Reshaping a minibinder against a Myxococcota c-type cytochrome

We start with a 75-residue minibinder that rests its first and fourth helices on a surface made largely of loops. That surface belongs to our target, a c-type cytochrome from Myxococcota, or possibly one domain of it.

Here is the target: MLKLPSVLLALAALSAGCTKKAAEPADKSGTPDPSTSTPAAPPVATPPPPPPSQMPLGKLPPLDLAEDPQRAEKIALGHALFFDKRLSVDGSRACYSCHMNEDGNGGHDPLAIGPGDKPLPRHSPVIWNVAYFKNSLYWDGRAATLEDNAKAAWAGGNMGVGKENLEKKAAELGKIAGYKKLFAAAFPKDKKVTPDMVASALSEYERTLLCNDTGYDKFAAGDKAALSQEQQRGLDLFMGKAQCAMCHAPPFFSTAMGVDGGAYFNVGIGTVGKAEADVDVGRMKVTNVEADWGAFKPPSLRNVAKSAPYFHDGSVKTLEEAVKLMATGGVANKNKSALLTDRALTDAEMADLLAFLRGLDCGGKLEEPKLP

And here is the starting design: MDSVELRRKIKELLKKYPDLYKRFKENGKVNLSPKDREELVKIARGFDKENKMPGFFTDMTDEQVIEYLRANFLR

The predicted pose of the binder on its target:
Amino acid sequence: MLKLPSVLLALAALSAGCTKKAAEPADKSGTPDPSTSTPAAPPVATPPPPPPSQMPLGKLPPLDLAEDPQRAEKIALGHALFFDKRLSVDGSRACYSCHMNEDGNGGHDPLAIGPGDKPLPRHSPVIWNVAYFKNSLYWDGRAATLEDNAKAAWAGGNMGVGKENLEKKAAELGKIAGYKKLFAAAFPKDKKVTPDMVASALSEYERTLLCNDTGYDKFAAGDKAALSQEQQRGLDLFMGKAQCAMCHAPPFFSTAMGVDGGAYFNVGIGTVGKAEADVDVGRMKVTNVEADWGAFKPPSLRNVAKSAPYFHDGSVKTLEEAVKLMATGGVANKNKSALLTDRALTDAEMADLLAFLRGLDCGGKLEEPKLP
Amino acid sequence: MDSVELRRKIKELLKKYPDLYKRFKENGKVNLSPKDREELVKIARGFDKENKMPGFFTDMTDEQVIEYLRANFLR
Repeated sequence: MLKLPSVLLALAALSAGCTKKAAEPADKSGTPDPSTSTPAAPPVATPPPPPPSQMPLGKLPPLDLAEDPQRAEKIALGHALFFDKRLSVDGSRACYSCHMNEDGNGGHDPLAIGPGDKPLPRHSPVIWNVAYFKNSLYWDGRAATLEDNAKAAWAGGNMGVGKENLEKKAAELGKIAGYKKLFAAAFPKDKKVTPDMVASALSEYERTLLCNDTGYDKFAAGDKAALSQEQQRGLDLFMGKAQCAMCHAPPFFSTAMGVDGGAYFNVGIGTVGKAEADVDVGRMKVTNVEADWGAFKPPSLRNVAKSAPYFHDGSVKTLEEAVKLMATGGVANKNKSALLTDRALTDAEMADLLAFLRGLDCGGKLEEPKLP
Repeated sequence: MDSVELRRKIKELLKKYPDLYKRFKENGKVNLSPKDREELVKIARGFDKENKMPGFFTDMTDEQVIEYLRANFLR
């Protein structure tokens, strides 16, 4: 249950602003001079923050996985493939190259880098919990399944192989002795190694990449010491005055997860200082709907403090800058979401909110295997 | 009610008005008639009372209600 008290009131207060401090030494008379117009109303006091949310703190649901007697073997195969640079066109990059532990399992660079050091159009997102997306993979939601996403990244600029070459690449991998054994274990009824087998194995590995052990999760499970008092105040702000949960609701910390088709918001990133033809139109490229111009999927905030830089183009370098941008209403453009307004957070409230976001750090790491 | 259940219930609510939902999907927030906009806002605000969620939709402006529904439920 999301209770978003003061959303409308916070919006009304933004134009009158807490930035107008009425606590000056000069006393404000209760009787304005009738011969002068009142030049400006005093700042509208913001309502007190809502009480701590009464909403049950949810936990991540289990994945709804079909029975598969070979799932463990597919996971082992996918684990090796995820780290194997031989998957790429020139042997220079693996899937892991865009999801390294030292980068919080998202991209290192603002834009993803493919073979030949070629920059790609978008930032690589954090890979934790991506199995909770349905019909909503990539920043614009254009891929339906992890398998489709894996094949697209393999064929496309991320790995550079080309759609017409995937069958050849799969066959070459299958001839490596260690991989021949892994493919036979994962797909015992098949004699030919196919691109779909590679995508299936990668996807089964990715379904194991679950972040469910954060300070938030421990706190929600009853360990009150798992979040500091600063972090607990930040959670209250997140759910209330800062209204982060409208796009990043717990337990997923993304409203695009756990639903079919995702969710998409225009926060204004990537539109200032660009010719209109150069703007990444986001979801609109998929839907051809003008209301989707510049709209992108809200990523999960799990591991966000470890995964700089931020947004679909990696243009914001620090968590503090990213949070400040969101808390002050995003970047104006023709289609910026009306939900995103200036929350009038104080510096202390901003510090509490940032502290809470660090309570979303994932405890796990991707473990590099011995390659076949 | 957690956010997963909240979103499921809002989706179910919209399915009770299939003609209005279809027009909303086809016309988006920009082209929606004033009558359809008013009806969507009314329906959404009724959700608060029916589900004991005081202030969820009723604290939003009409524009914010429409944007929330569009962004989260029209794909």

Every structure is modelled, and every verdict on binding is a prediction drawn from those models, not a measurement.

On the binder's helix 1, S3 hydrogen-bonds to the backbone of target P250, while V4 and R7 pack nearby. On helix 4, Q64, E67 and Y68 gather around target L339. Further along, R70 forms a salt bridge with target D292, A71 pairs backbone to backbone with target Y264, and N72 hydrogen-bonds to target T255. Each variant makes changes to the best binder so far, which we call the reference.

1. We begin with G55I in a loop and R70F on helix 4, and predicted affinity falls sharply. G55 has no steady partner, whereas R70 supplies a charge that phenylalanine lacks. The model finds no reliable placement for this variant, so we cannot tell which change matters.

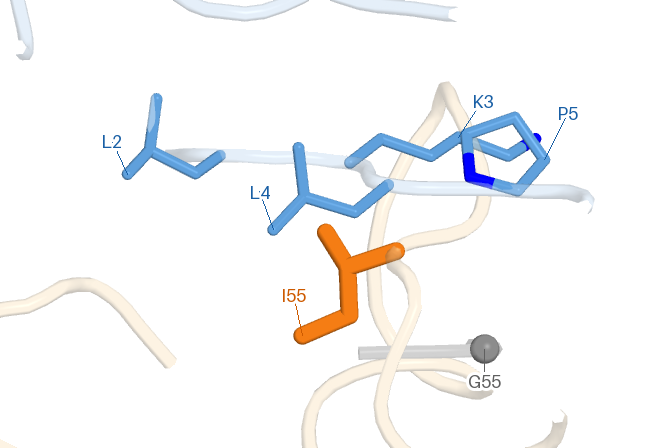
G55I is overlaid on the reference pose near target L2, K3, L4 and P5, with the old side chain gray, the new one orange and the target's residues blue. Dashes in these pictures mark polar contacts in a single prediction; the text follows the consensus of the predictions, so the two can differ.

2. Next come V4E, P54Q and R70Y, which are predicted to destabilize the complex. V4 lies against target F252, a greasy contact the glutamate gives up, and Q54 only grazes the target. Y70 still touches target A291 but trades the D292 salt bridge for a hydrogen bond. The binder also shifts, and E67 loses its bond to target S337.

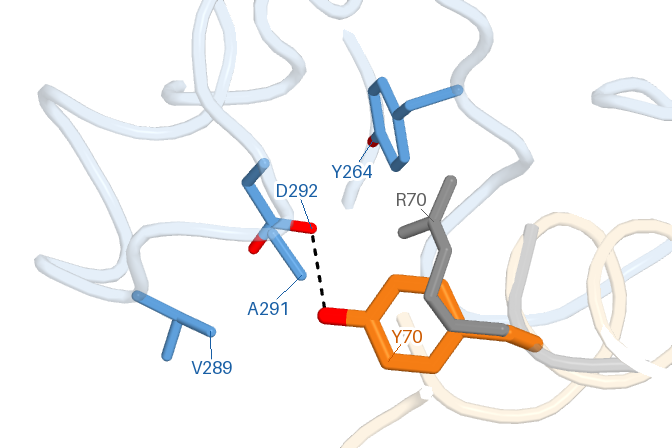
R70Y is shown with target Y264, V289, A291 and D292.

3. Together, R7A, K29Y and E67K are predicted to be very harmful. No convincing pose emerges. Alanine removes the long chain lying across target T255 and V259, and lysine reverses the charge on the partner of target S337. Either could matter, while loop residue K29 has little contact to lose.

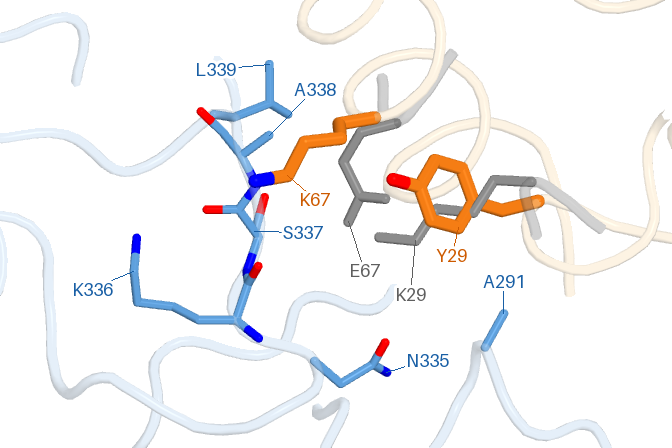
E67K and K29Y are overlaid on the reference pose near target N335, S337 and L339.

4. With Y68V, A71F and R75E, predicted affinity drops steeply. The binder's position becomes uncertain, so we reason from the old contacts. Valine probably cannot span target M246 and L339 as Y68 does, and phenylalanine may be crowded where A71 meets target F265. The terminal R75 makes only glancing contacts in the reference.

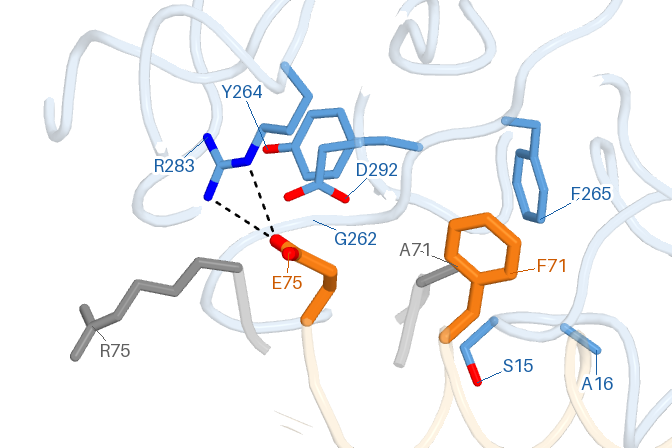
R75E and A71F appear with target Y264, F265, R283 and D292.

5. M1L, S3L and Q64W are predicted to destabilize the complex greatly, leaving no trustworthy pose. M1 hardly engages the target, but S3 and Q64 hydrogen-bond to its backbone at P250 and A338. Leucine's side chain cannot make such a bond, and tryptophan may be too bulky to replace glutamine.

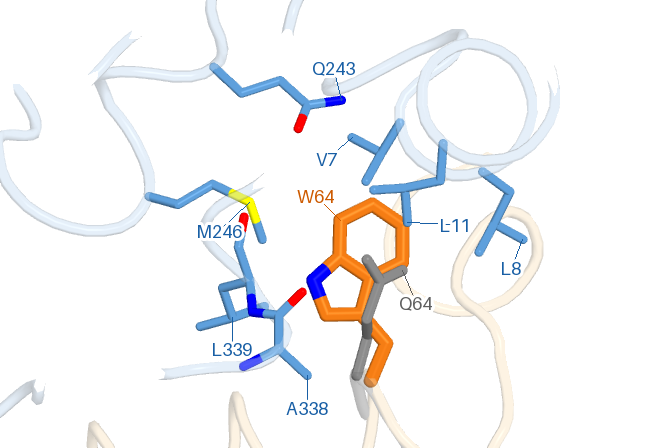
Q64W is overlaid on the reference pose near target M246, A338 and L339.

6. Now take two loop changes, M53S and D59N. Predicted affinity falls. The binder shifts, yet neither position holds a steady contact before or after, so the contacts do not explain the loss.

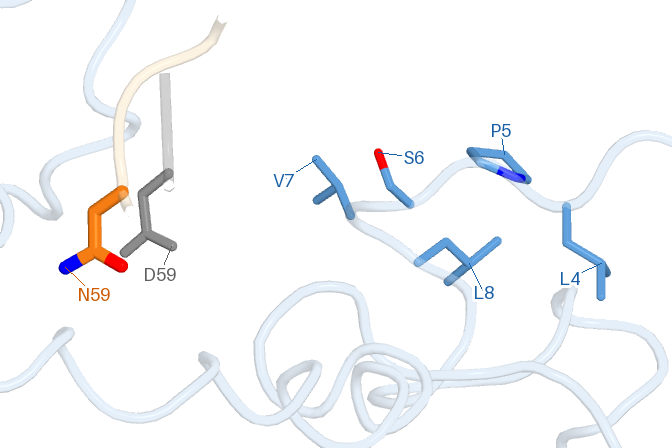
D59N is shown with target residues L4 through V8.

7. K29S, E63S and N72D bring a large fall in predicted affinity, and the model cannot settle on a pose. K29 only brushes target N335, and E63 rests on A338. N72D puts a charge beside target T255 and removes a hydrogen-bond donor, a plausible cost that this variant does not isolate.

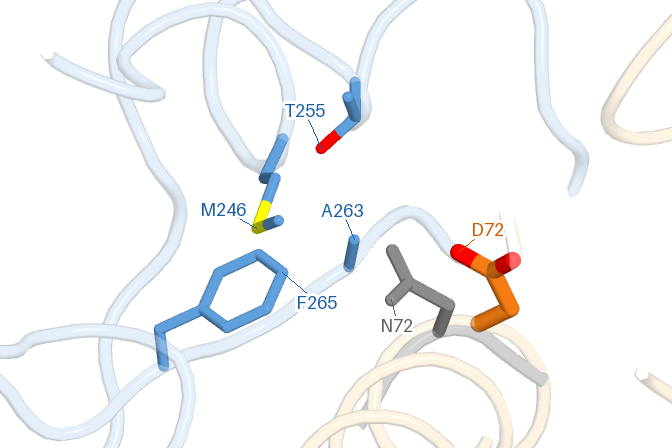
N72D appears with target M246, T255, A263 and F265.

8. Pair D59N with M53E, and the combination is predicted to be harmless, with no clear gain. E53 finds no steady partner and N59 merely skims target P51. Only position 53 differs from variant 6, so glutamate seems better tolerated there than serine, for reasons the contacts do not reveal. We keep the starting design.

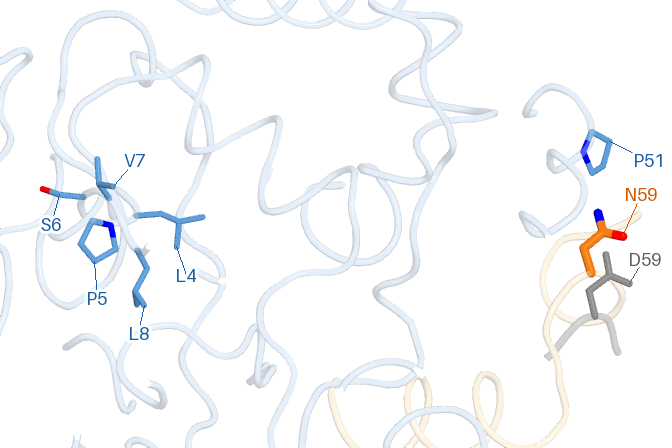
D59N is shown with target P51 and residues L4 through V8.

9. S3F, T61K and A71G are predicted to stabilize the complex. In place of serine's hydrogen bond, F3 nestles among target M55, M239, A245, A249 and P250, a nonpolar patch well suited to an aromatic ring. G71 keeps the backbone bond to target Y264 but leaves F265, which binder N72 now touches. As the pose adjusts, K29 gains a bond to the backbone of target N335, while R7 leaves target V259 and E67 loses its S337 bond. K61 has no steady contact. The ring is a tempting explanation, but the changes arrive together, and all three enter the new reference.

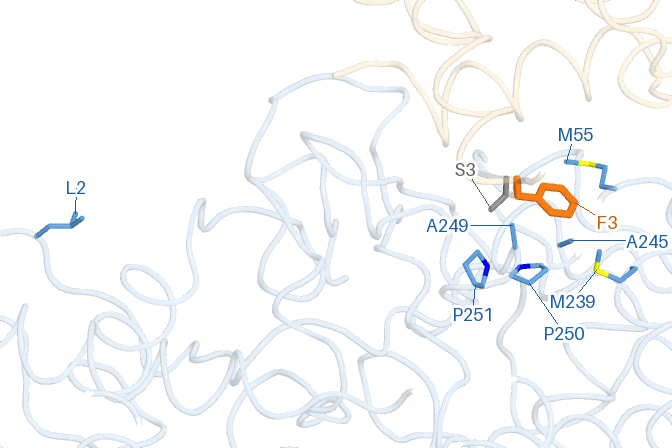
S3F is shown with target M55, M239, A245, A249 and P250.

10. On this reference, D2G, F3I and G28L are predicted to do considerable harm. I3 reaches target A249 and F252 but leaves the rest of the ring's patch, and G2 largely withdraws from target P56. L28 finds target V289, but the shifted binder loses other contacts, including L6 against target M55. Being hydrophobic may not be enough at position 3.

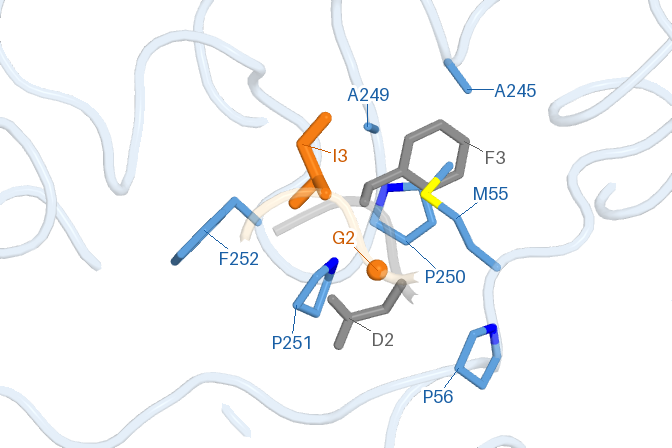
F3I and D2G appear with target M55, P56, A249 and F252.

11. What about F3Y, L6R and E67K? Predicted affinity plunges, and no dependable pose remains. F3 and L6 both lie against target M55, so a hydroxyl and a charge may be unwelcome on that oily surface. E67K, beside target A338 and L339, again accompanies a large loss.

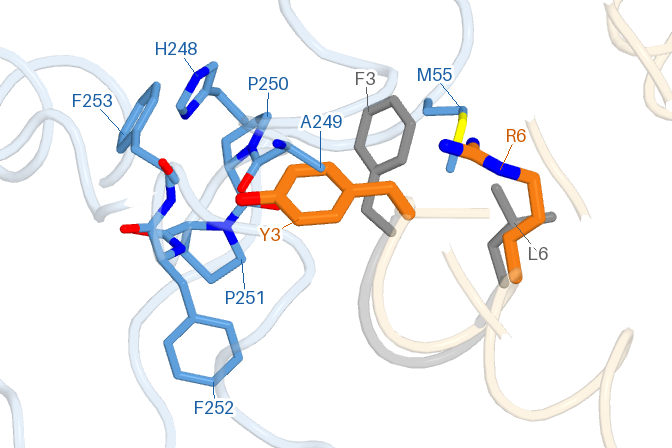
F3Y and L6R are overlaid on the reference pose near target M55, A249, P250 and F252.

12. D59N with N72F is predicted to destabilize the complex severely. In the reference, N72 hydrogen-bonds to target T255 and the M246 backbone, and touches F265. Phenylalanine exchanges all this for contact with target V259, and the binder moves. Since D59N is peripheral and tolerated in variant 8, N72F is the likelier cause.

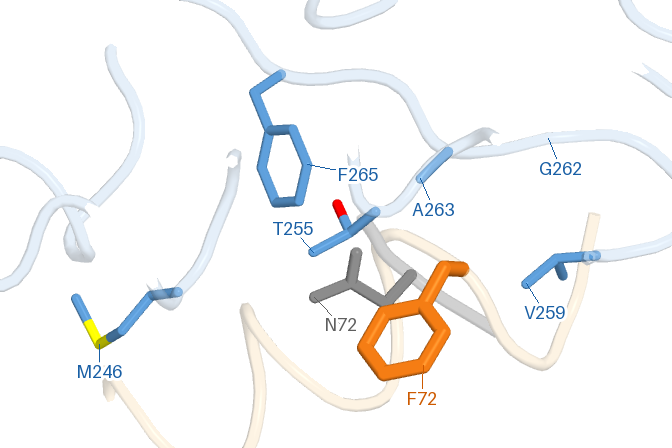
N72F is shown with target M246, T255, V259 and F265.

13. For D2Y and Y68W, predicted affinity is much lower. Y2 keeps target P56 and adds G58, but W68 retains only L339, losing M246. The binder shifts, and although R7 gains contacts, F3 slips off target M239 and P250. Perhaps the larger ring on helix 4 disturbs the seating of helix 1.

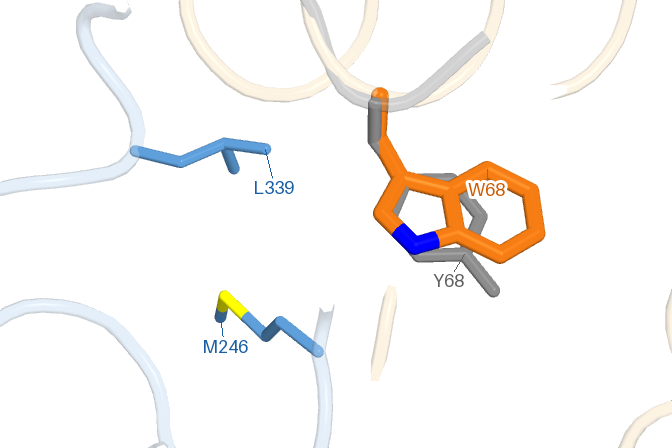
Y68W appears with target M246 and L339.

14. R7K, N72I and R75Y are predicted to be strongly harmful. Position 7 moves from target T255 to V259, and Y75 gains packing against target R283 and a hydrogen bond to D292. I72 still touches target T255 and F265 but lacks asparagine's hydrogen bonds, and F3 again loses M239 and P250. The new contacts at the tail apparently cannot compensate.

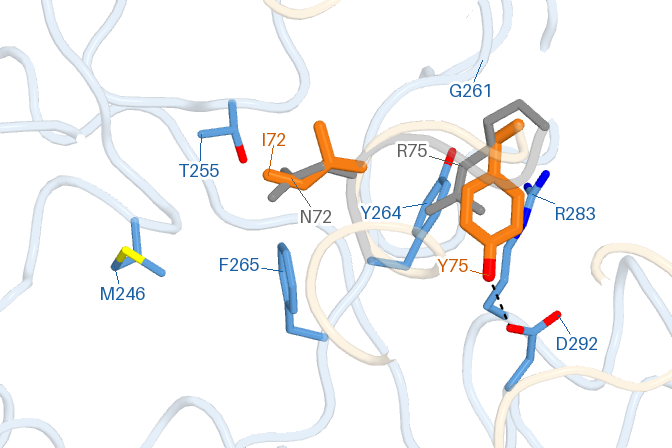
R75Y and N72I are shown with target T255, Y264, F265, R283 and D292.

15. With V30I and R70Q, predicted affinity rises. Where the loop's valine has no steady contact, the slightly larger isoleucine reaches target E290 and A291. R70 has no salt bridge in this reference and simply leans on A291, whereas glutamine hydrogen-bonds to that residue's backbone. Elsewhere, E67 regains its bond to target S337 and R7 loses one to target M257. Either change could help, and we carry both forward.

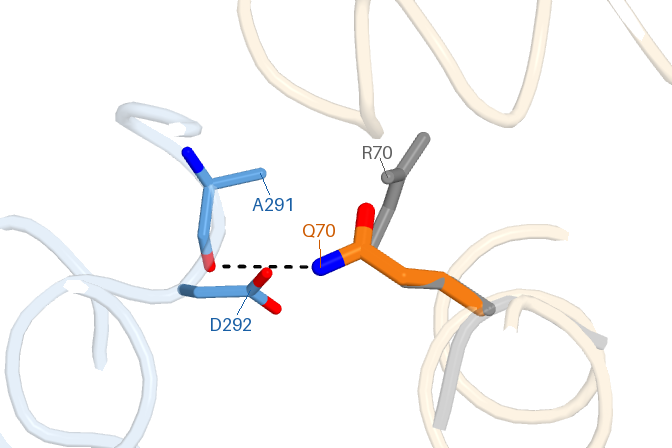
R70Q appears with target A291 and D292.

16. D59V, G71L and R75S are predicted to destabilize the complex substantially, with no credible pose. D59 has no steady partner, but R75 now lies against target G261 and Y264 and forms a salt bridge with D292, which serine cannot replace. Leucine at 71 may also obstruct the close backbone approach to target Y264.

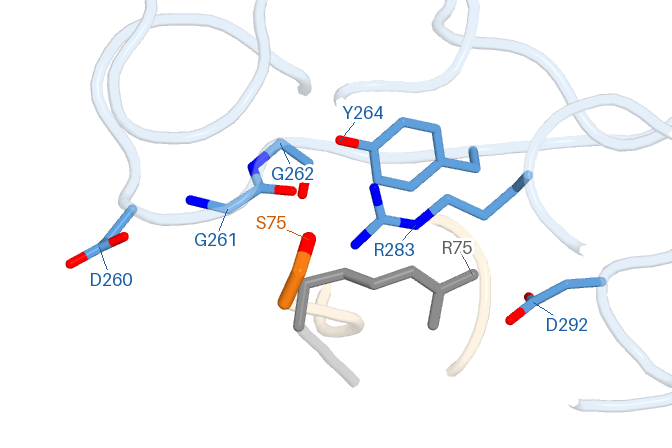
R75S is overlaid on the reference pose near target G261, Y264, R283 and D292.

Our best design is therefore variant 15, carrying S3F, V30I, T61K, R70Q and A71G. Its interface is modelled with confidence, and its predicted affinity is far above that of the starting design.

Here is its sequence: MDFVELRRKIKELLKKYPDLYKRFKENGKINLSPKDREELVKIARGFDKENKMPGFFTDMKDEQVIEYLQGNFLR

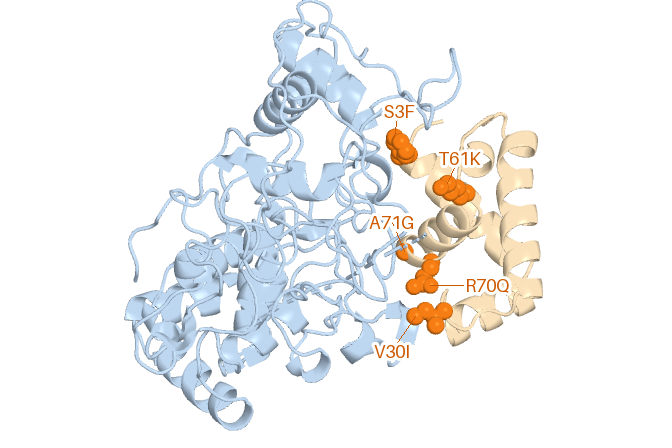
The whole final complex shows the target in pale blue and the binder in pale orange, with side chains that differ from the start as orange spheres.

So what does this target want? On the binder's helix 1, the predictions favor phenylalanine at 3, with L6 alongside, covering the nonpolar patch around target M55 and P250. On helix 4, they favor Q64 and E67 as hydrogen-bond partners for target A338 and S337, and Y68 across target M246 and L339. Position 71 appears to need a tiny residue that lets the backbone meet target Y264, and position 72 an asparagine's amide beside target T255. I30 and Q70 together suit the helix bearing target A291.

The predictions argue against bulk at 71, acidic or hydrophobic replacements at 72, lysine at 67, valine or tryptophan at 68, and leucine, isoleucine or tyrosine at 3. Each of these comes with other changes, so the firmest lessons are those that recur across variants.